User: I'd like to learn what makes a nanobody better against one target, the YgjP-like metallopeptidase domain-containing protein from Anaerostipes. Here are the sequences.
Target: MDQALDYEVIYSGRKTLAVTVTADGRVVVRAPERFPKSEIRRFIEDKQDWIRHHMKLSAERKRNQKKIRMTAEERENYKKEAKTVITRLCRIYAEQMGVSCGKITIREQKTRWGSASSRGNLNFNWKLILMPRKVLEYVVVHELAHLKVMNHSPAFYEAVAQYMPDYEQPKTWLSKHGAEYNIHLIS
Starting nanobody: QVQLQESGGGLVQAGGSLRLSCAASGTIFSFNPMGWYRQAPGKEREFVAAIYISGITKYADSVKGRFTISRDNAKNTVYLQMNSLKPEDTAVYYCAVDTTYLLGVIGADYWGQGTQVTVSS

Co-folded model of the target and the binder:
């Protein structure tokens, strides 16, 4: 017996539909404003096997998560350390890549490791400081490359490869292991 | 290749003090936390102290208030000032680098050769 998929819809100024499965297994559809609900339903029905497969992968990753114990004070110390290290790396790589980055912000998000705005402001997840250094460096290069190419086209990955030819190794590591970093606060 | 040069170990009476030093390459020093572990005979290597690039420090409970870790950026050197030493502090002390920032949880990636500290009663 198949159950209907539960999904949420987020409308924006985009031109196409997109569906994602979050790390906690939620299905999110991003749609153009005023996009017909019947077409969204049809899109989800057409993608149902893909969606259900990724929901299963999310559940398996959740079961395999690491537990890293720390106090709230220790977490704030790691955020400060992350800001120091990531800012230093951003300045080095931005100079090499010929870009200017704006404000660098450290975030506490479950599923996003970094982002770049059109104004050149960058966000990074503090947990990157706990990962292998090459993974942290890859995310830095990845977000700086967005200051040249906003989408994940072949041109984007060519830009990444120019400055980190072995980028696929940390990219693959992050895909496989990133969601395993689960922080358990203690007193 | 990472190279860590420890110095400052020796024999000291209980209640006394020693200062350990660890020099590292500028690249290692500039981008990695550094710290100290120790290993007593017949025991597993244990975390002692770490200092992060931002200056934040971490200590094992057994040494808090007695040991102080610091860094000298001009000399690419980390120091461990050990005060109020006890016989149970007797161990080989290792300078360490942990590129993952989980010193004391996962262990270090690189080690020095070690320096002996002996505290007599």
């Amino acid at each position: 017996m198949d159950q209907a998929l539960d999904y949420e819809v987020i409308y924006s100024g985009r031109k196409t539909l997109a569906v994602t499965v979050t790390a906690d297994g939620r299905v999110v559809v991003r749609a153009p404003e005023r996009f017909p609900k019947s077409e969204i339903r049809r899109f989800i029905e057409d993608k149902q096997d893909w969606i259900r497969h990724h929901m299963k992968l999310s559940a398996e990753r959740k079961r395999n998560q690491k537990k890293i114990r720390m106090t709230a004070e220790e977490r704030e110390n790691y955020k400060k350390e992350a800001k120091t290290v990531i800012t230093r790396l951003c300045r080095i790589y931005a100079e090499q890549m010929g870009v200017s980055c704006g404000k660098i912000t450290i975030r506490e998000q479950k599923t996003r490791w970094g982002s770049a705005s059109s104004r050149g402001n960058l966000n990074f997840n503090w947990k990157l400081i706990l990962m292998p250094r090459k993974v942290l460096e890859y995310v830095v290069v990845h977000e700086l490359a967005h200051l040249k190419v906003m989408n994940h086209s072949p041109a984007f990955y060519e830009a990444v490869a120019q400055y980190m030819p072995d980028y696929e190794q940390p990219k693959t590591w992050l895909s496989k292991h990133g969601a395993e970093y689960n922080i358990h606060l203690i007193s | 290749q990472v190279q860590l040069q420890e110095s400052g170990g020796g024999l000291v009476q209980a209640g006394g003090s020693l200062r350990l030093s660890c020099a590292a390459s500028g690249t290692i020093f500039s981008f990695n936390p550094m710290g100290w572990y120790r290993q007593a005979p017949g025991k597993e290597r244990e975390f002692v102290a770490a200092i992060y690039i931002s200056g934040i420090t971490k200590y094992a409970d057994s040494v808090k208030g007695r040991f102080t870790i610091s860094r000298d950026n001009a000399k690419n050197t980390v120091y461990l000032q050990m005060n109020s030493l006890k016989p149970e502090d007797t161990a080989v002390y290792y300078c360490a680098v942990d590129t993952t920032y989980l010193l004391g949880v996962i262990g270090a990636d690189y080690w020095g050769q070690g320096t002996q500290v002996t505290v007599s009663s």
Where does the binder sit?

Advisor: On a mostly helical face of the target. Binder loop CDR1 lies over target residues Arg88, Leu89, Ile92 and Arg133. CDR2 covers target Asn77, Tyr78 and Glu81. CDR3 reaches target Ile68, Tyr78, Glu81, Ile129 and Leu130. The site is therefore mixed: greasy patches beside an acidic residue, Glu81, and two basic ones, Arg88 and Arg133. Numbering simply runs in order along each chain. The structures and the effects on binding are all a prediction model's reasonable guesses; nothing here has been measured.

User: Take the starting nanobody as the reference. The first candidate carries Ser54Gly. What does that do?

Advisor: Ser54 is in CDR2, where it touches target Glu81 and hydrogen-bonds to it through both its backbone and its side chain. The change is expected to reduce affinity, so the reference stays. The model gives no reliable placement for this candidate, so new contacts can't be read. A likely reason is that glycine has no side chain with which to replace the serine's hydrogen bond.

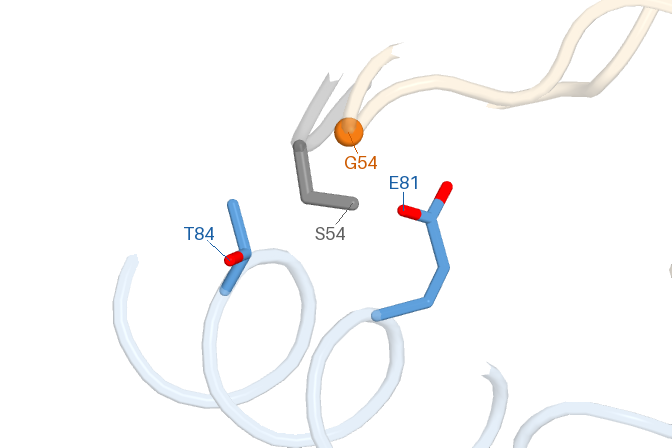
Close-up of Ser54Gly, with the old side chain in gray, the new residue in orange and target residues Glu81 and Thr84 in blue. These views use one predicted model apiece and draw its polar contacts as dashes; the text follows the consensus of the predictions, so the two can differ.

User: The next candidate makes four changes at once: Ile53Leu, Ser54Arg, Thr100Tyr and Leu102Val. What do those positions do?

Advisor: In CDR2, Ile53 makes a backbone hydrogen bond to target Glu81, beside the Ser54 contacts just described. In CDR3, Thr100 sits lightly near target Ile129, Leu130 and Met131, while Leu102 rests against target Ile68 and Leu130. The candidate scores far below the reference, which is kept. Its pose is too uncertain to show what replaces those contacts. Arginine's charge is opposite to that of Glu81, so simple attraction doesn't rescue the set, and the four changes can't be told apart.

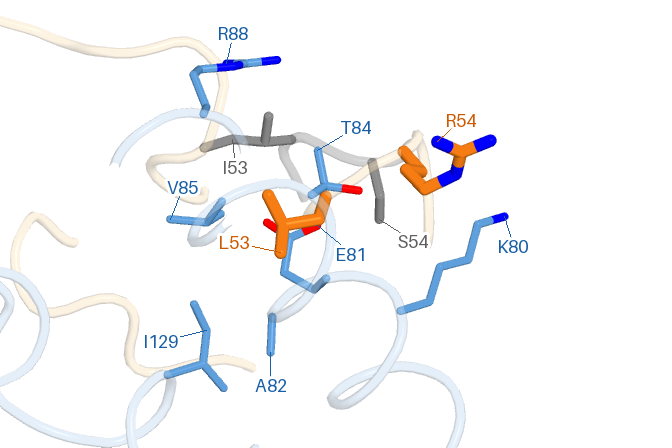
Close-up of Ser54Arg and Ile53Leu, laid onto the earlier design's pose, near target residues Lys80, Glu81, Val85 and Arg88.

User: What about Ile53Asp alone?

Advisor: Ile53 again matters for its backbone hydrogen bond to target Glu81. This change is strongly disfavored by the calculation, and the reference doesn't move. No dependable pose emerges, so the evidence is indirect, but aspartate brings a negative charge close to the negative Glu81, and repulsion is a plausible cause.

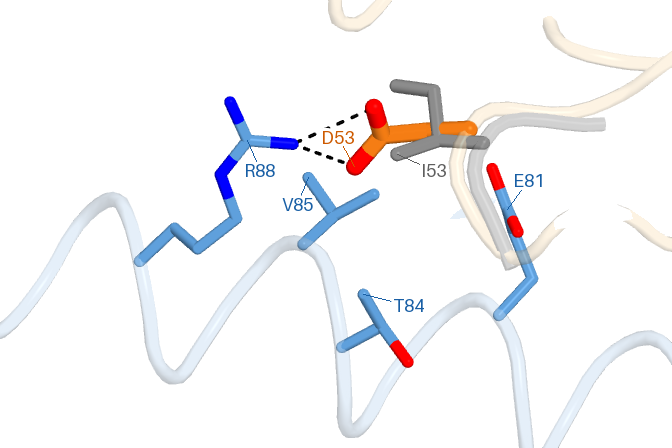
Close-up of Ile53Asp near target residues Glu81, Thr84, Val85 and Arg88.

User: Another candidate combines Asn32Arg, Tyr52Leu, Thr99Tyr and Thr100Glu. How does it compare?

Advisor: In the reference, CDR1 Asn32 lies just within reach of target Arg133. CDR2 Tyr52 hydrogen-bonds to target Tyr78 and lies against both Tyr78 and Glu81. In CDR3, Thr99 is near target Met131 and Arg133, and Thr100 is near target Ile129, Leu130 and Met131. Predicted affinity decreases, and the reference is unchanged. The new contacts can't be resolved. Losing the aromatic ring at position 52 may contribute, though the combination hides each change's share.

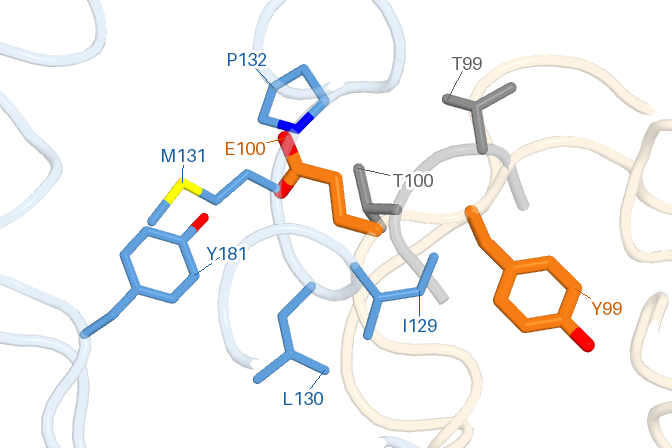
Close-up of Thr100Glu and Thr99Tyr near target residues Ile129, Leu130, Met131 and Pro132.

User: And Phe31Gln, Tyr52Ile, Ser54Glu and Thr100Leu together?

Advisor: Phe31, in CDR1, nestles against target Arg88, Leu89 and Ile92 and makes a backbone hydrogen bond to target Arg133. Tyr52 and Ser54 have the roles already described, and Thr100 has only its light contacts. The set is computed to be highly unfavorable, so nothing is carried forward. Again the model offers no trustworthy pose. Two aromatic side chains disappear at once, which may weaken the greasy contacts, but no single change can be blamed.

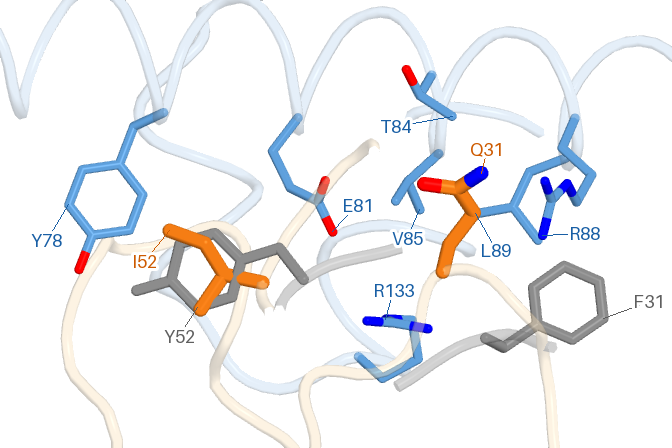
Close-up of Phe31Gln and Tyr52Ile, laid onto the earlier design's pose, near target residues Tyr78, Glu81, Arg88, Leu89 and Arg133.

User: Now Tyr101Ala, by itself. What is Tyr101 doing?

Advisor: This CDR3 residue lies against target Tyr78, Glu81 and Ile129. Its backbone hydrogen-bonds to Tyr78 and its side chain to Glu81. Replacing it with alanine is expected to enhance affinity, so this candidate becomes the new reference. Ala101 gives up the contact with Glu81 but still touches Tyr78 and Ile129, keeps the backbone bond to Tyr78 and adds a backbone-to-backbone bond with Ile129. Nearby, binder Ile53 now presses on target Glu81 and Val85, and binder Ser54 on target Lys80. Perhaps the smaller side chain lets the loops settle closer.

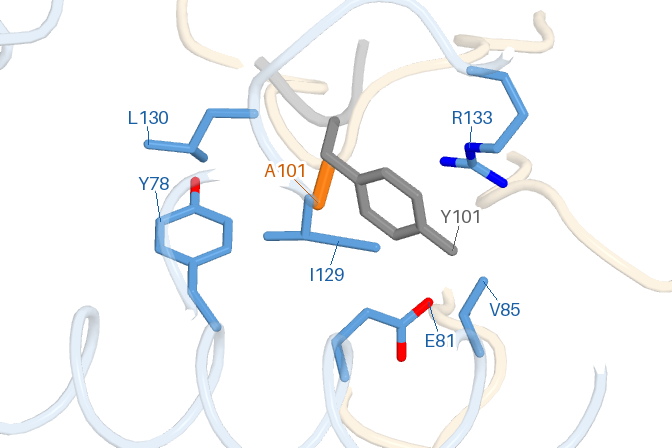
Close-up of Tyr101Ala near target residues Tyr78, Glu81, Val85 and Ile129.

User: On that reference, consider Tyr52Phe, Lys58Arg, Thr99Leu and Ala101Leu.

Advisor: Here Tyr52 rests on target Glu81, Lys58 is loosely near target Glu74, Thr99 makes a backbone hydrogen bond to target Arg133, and Ala101 has the contacts just gained. The candidate falls far below the reference, which stays in place. Some contacts do improve: Phe52 touches target Tyr78 as well as Glu81, Arg58 forms a salt bridge with target Glu74, and Leu99 lies against target Pro132 and Arg133. But Leu101 loses steady contact with the target, and binder Thr100 leaves target Leu130 and Met131. Leucine's extra bulk at 101 may disturb the loop, although the changes aren't separated.

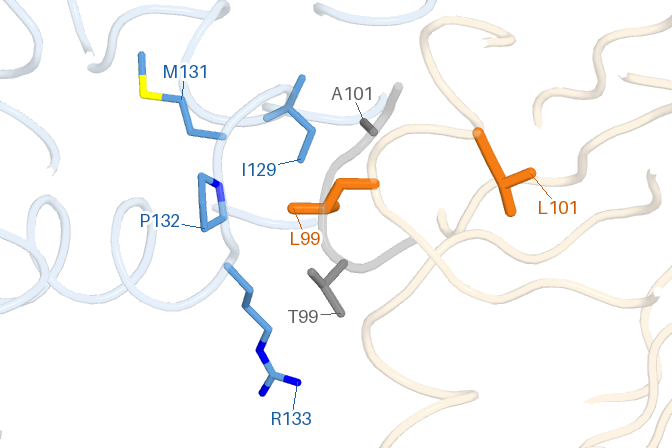
Close-up of Thr99Leu and Ala101Leu, with the old binder laid onto the new pose, near target residues Ile129, Met131, Pro132 and Arg133.

User: Next, Ile53Val on the same reference.

Advisor: Ile53 keeps its backbone hydrogen bond to target Glu81 and also presses on target Glu81, Thr84 and Val85. The calculation favors valine, and the change is carried forward. Val53 retains the hydrogen bond and its contacts with Glu81 and Val85, but no longer touches Thr84, and binder Ser54 loses its contact with target Lys80. With fewer contacts listed, the gain isn't explained by them.

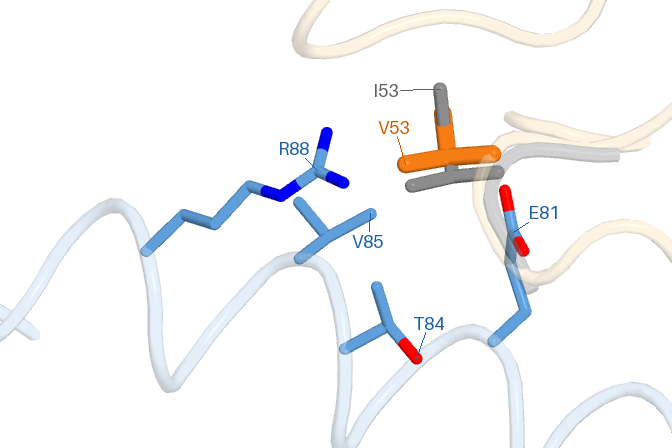
Close-up of Ile53Val, with the old binder laid onto the new pose, near target residues Glu81, Thr84, Val85 and Arg88.

User: With Val53 in place, what does Ala101Pro do?

Advisor: In this reference, Ala101 sits against target Ile129. Proline scores below it, so alanine stays. Pro101 has only loose contact with target Tyr78 and Ile129, and neighboring Thr100 lets go of target Met131. Proline is a rigid residue, which may keep the loop from following the surface.

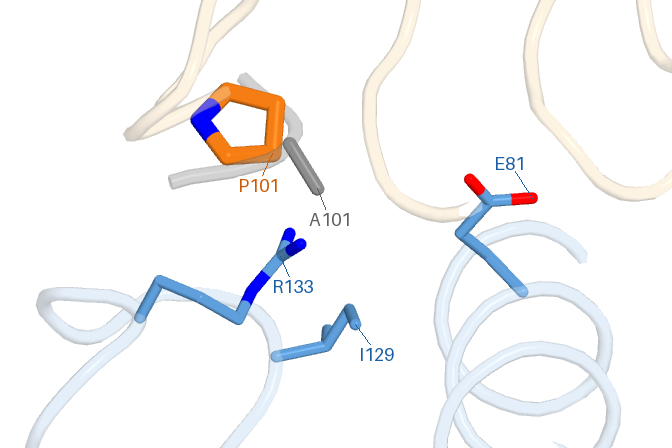
Close-up of Ala101Pro near target residues Glu81, Ile129 and Arg133.

User: And Tyr52Gln?

Advisor: Tyr52 lies against target Tyr78 and Glu81. The switch to glutamine is computed to be unfavorable, and the reference keeps its tyrosine. Gln52 still touches the same two target residues, but binder Thr99 loses its backbone hydrogen bond to target Arg133. Since the local contacts survive, their quality may matter: glutamine has no aromatic ring to set against Tyr78.

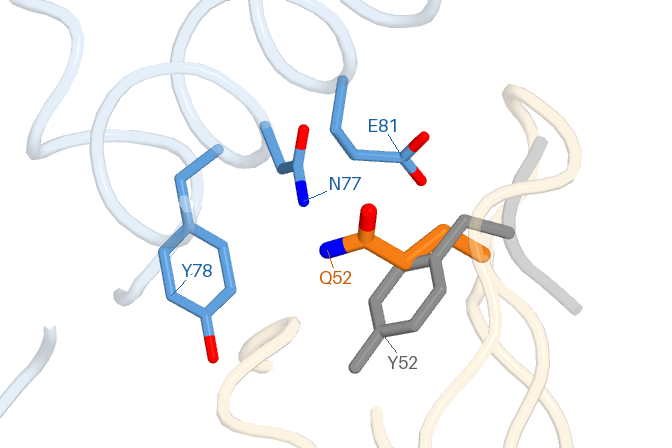
Close-up of Tyr52Gln near target residues Asn77, Tyr78 and Glu81.

User: Let's move to Thr100Lys.

Advisor: Thr100 rests on target Leu130 and Met131. Predicted affinity is essentially unchanged, so the candidate isn't adopted. Lys100 keeps both contacts and adds target Pro132. The longer side chain reaches further, yet the contacts don't show why that brings no benefit.

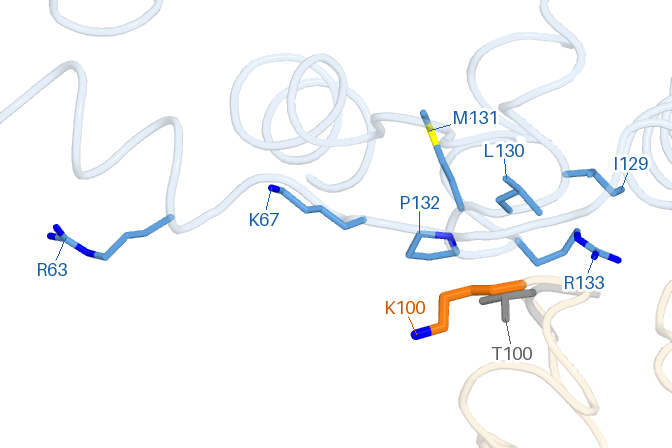
Close-up of Thr100Lys near target residues Leu130, Met131, Pro132 and Arg133.

User: What about Asp109Trp, further along CDR3?

Advisor: Asp109 forms a salt bridge with target Arg63. The change is disfavored by the calculation, and aspartate remains. Trp109 finds no steady contact on the target, while binder Thr99 loses its backbone bond to target Arg133 and binder Thr100 its contact with target Met131. Tryptophan carries no charge to pair with Arg63, which is the simplest explanation.

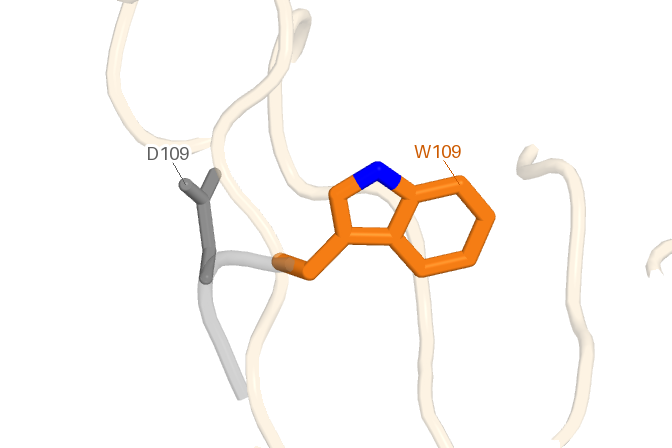
Close-up of Asp109Trp, with the old binder laid onto the new pose and no target residue close enough to be drawn.

User: Now four together: Tyr52Phe, Ile56Thr, Asp98Thr and Leu103Ile.

Advisor: Tyr52 lies against target Tyr78 and Glu81, and Ile56 against target Asn77 and Lys80. Asp98 is only loosely near target Arg63, and Leu103 has no steady target contact. The set scores far above the reference and replaces it. Phe52 keeps both of its partners, and Thr56 keeps Asn77 but not Lys80. Binder Ser54 regains target Lys80, and Ala101 regains its backbone-to-backbone bond with target Ile129, while Thr99 loses its backbone bond to Arg133. Removing a negative charge near the rest of the loop could matter, but these contacts don't settle which change deserves the credit.

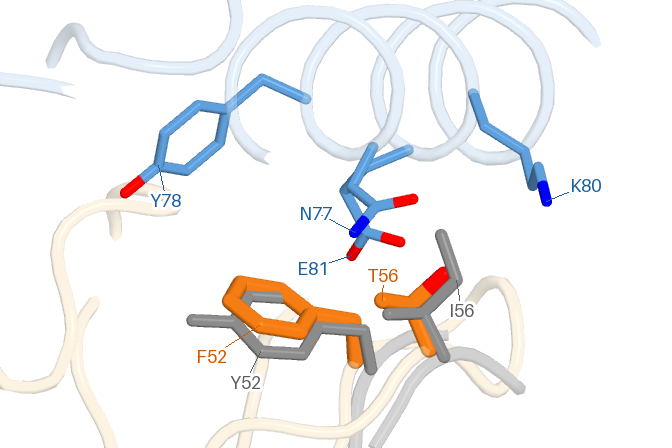
Close-up of Tyr52Phe and Ile56Thr near target residues Asn77, Tyr78, Lys80 and Glu81.

User: Against that reference, try Phe31Trp, Phe52Tyr, Lys58His and Ala101Phe.

Advisor: Phe31 holds target Arg88, Leu89 and Ile92, plus its backbone bond to Arg133. Phe52 sits on target Tyr78 and Glu81, Lys58 is loosely near Tyr78, and Ala101 touches Tyr78 and Ile129 and bonds to the latter backbone to backbone. The candidate is expected to have much reduced affinity, so none of it is kept. Trp31 adds target Val85 and Tyr52 adds target Asn77, while His58 shifts towards target Glu74. Phe101, however, keeps only a backbone hydrogen bond to Tyr78, and binder Thr99, Thr100 and Leu102 each lose a contact with the target. A large ring at 101 may crowd the loop, though the other changes could share the blame.

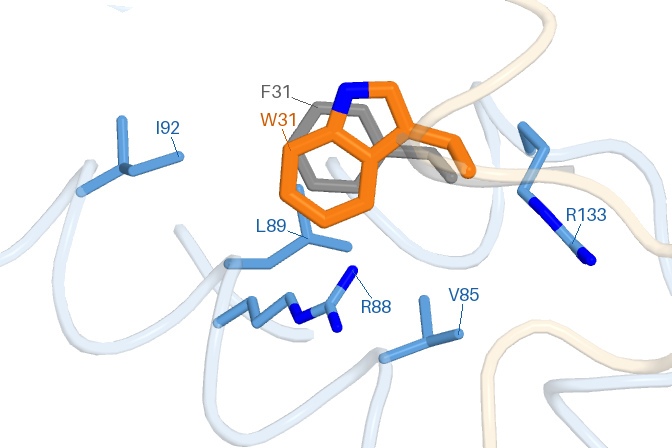
Close-up of Phe31Trp near target residues Val85, Arg88, Leu89, Ile92 and Arg133.

User: And Ser30Asn, Phe31Leu, Phe52Lys and Thr56Phe?

Advisor: Ser30 makes a backbone hydrogen bond to target Arg88, Thr56 touches target Asn77, and Phe31 and Phe52 are as before. This combination scores below the reference, which is retained. Asn30 keeps the backbone bond, Lys52 still touches target Tyr78 and Glu81, and Phe56 adds target Lys80. Leu31 loses its contact with target Arg88, and binder Ser54 loses Lys80. Two aromatic rings leave established positions, a plausible but unisolated cause.

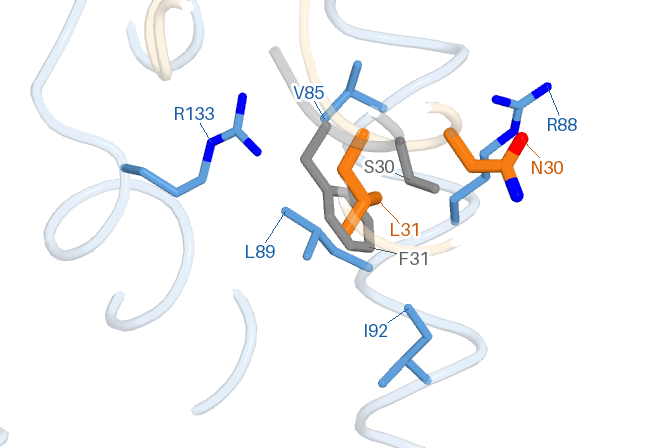
Close-up of Phe31Leu and Ser30Asn near target residues Val85, Arg88, Leu89, Ile92 and Arg133.

User: What does Thr56Ile do alone?

Advisor: Thr56 rests on target Asn77. Isoleucine comes out level with threonine, and the reference is left alone. Ile56 adds a contact with target Lys80 with no predicted benefit. This also suggests that Ile56Thr was not the main source of the earlier four-change gain.

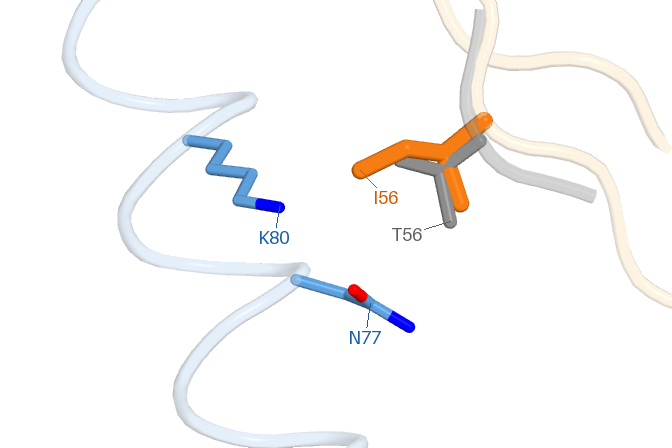
Close-up of Thr56Ile near target residues Asn77 and Lys80.

User: Back to position 101, with Ala101Val.

Advisor: Ala101 touches target Tyr78 and Ile129 and shares the backbone-to-backbone bond with Ile129. Predicted affinity decreases sharply, so alanine stays. Val101 keeps only Tyr78. Binder Ile103 swings onto target Ile68, Met70 and Tyr78, but Thr100 loses Leu130 and Met131, and Leu102 loses Leu130. Even valine's modest extra bulk seems enough to shift the loop.

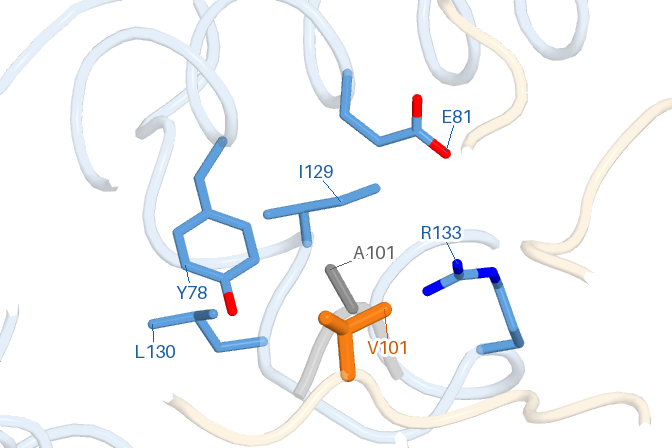
Close-up of Ala101Val near target residues Tyr78, Ile129, Leu130 and Arg133.

User: Consider Ser30Gly, Asn32Thr, Phe52Tyr and Ser54Leu.

Advisor: Ser30 has its backbone bond to target Arg88, and Asn32 hydrogen-bonds to target Arg133 through its side chain. Phe52 lies on target Tyr78 and Glu81. Ser54 touches target Lys80 and bonds to Glu81 through both backbone and side chain. The set is strongly disfavored, and the reference stands. No reliable pose is available. Leucine cannot replace serine's side-chain hydrogen bond, which may be part of the problem, but the changes came together.

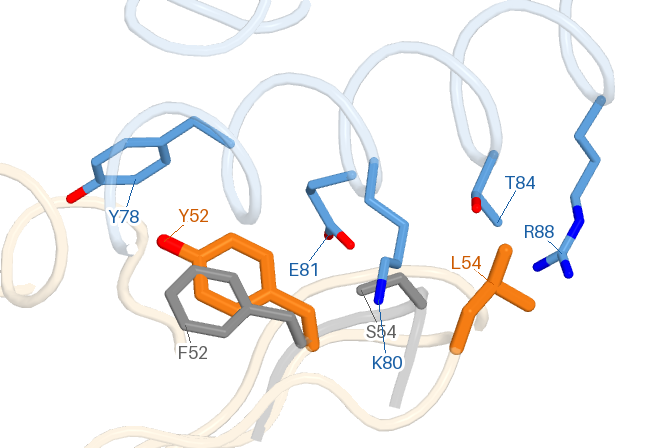
Close-up of Ser54Leu and Phe52Tyr, laid onto the earlier design's pose, near target residues Tyr78, Lys80, Glu81 and Arg88.

User: Which design is best overall?

Advisor: The one that combines Tyr101Ala, Ile53Val and the set Tyr52Phe, Ile56Thr, Asp98Thr and Leu103Ile. It scores far above the starting nanobody, and the model is confident of its interface.
Final nanobody: QVQLQESGGGLVQAGGSLRLSCAASGTIFSFNPMGWYRQAPGKEREFVAAIFVSGTTKYADSVKGRFTISRDNAKNTVYLQMNSLKPEDTAVYYCAVTTTALIGVIGADYWGQGTQVTVSS

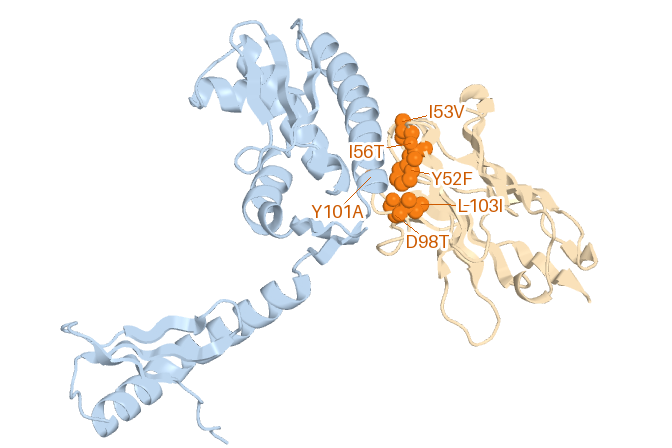
The whole final complex, with the target in pale blue, the binder in pale orange and the side chains that differ from the start as orange spheres.

User: So what does this target want from a binder?

Advisor: The predictions favor a small residue at 101, close to target Tyr78 and Ile129. Alanine beats tyrosine, proline and valine in single changes, and leucine and phenylalanine appear only in losing sets. Bulk and rigidity there are best avoided.

At 52, they favor an aromatic side chain against target Tyr78 and Glu81. Glutamine loses on its own; leucine, isoleucine and lysine lose in company. Phenylalanine against tyrosine is never tested alone.

At 53, a compact greasy residue suits the spot near target Glu81 and Val85, with valine ahead of isoleucine and aspartate to be avoided. At 54, serine's small, hydrogen-bonding side chain serves target Glu81. Glycine loses alone, and arginine, glutamate and leucine lose within sets.

Phe31 fills the greasy patch by target Leu89 and Ile92, and Leu102 meets target Ile68 and Leu130. Both look worth keeping, but their replacements were only tried in combinations. The same doubt covers Ser30 by target Arg88 and Asn32 by target Arg133. Asp109 is favored over tryptophan, probably for its charge near target Arg63.

Positions 56 and 100 are more forgiving: threonine or isoleucine scores alike at 56, as does threonine or lysine at 100. Thr98 and Ile103 arrived within a strongly favored set, so their separate value remains open.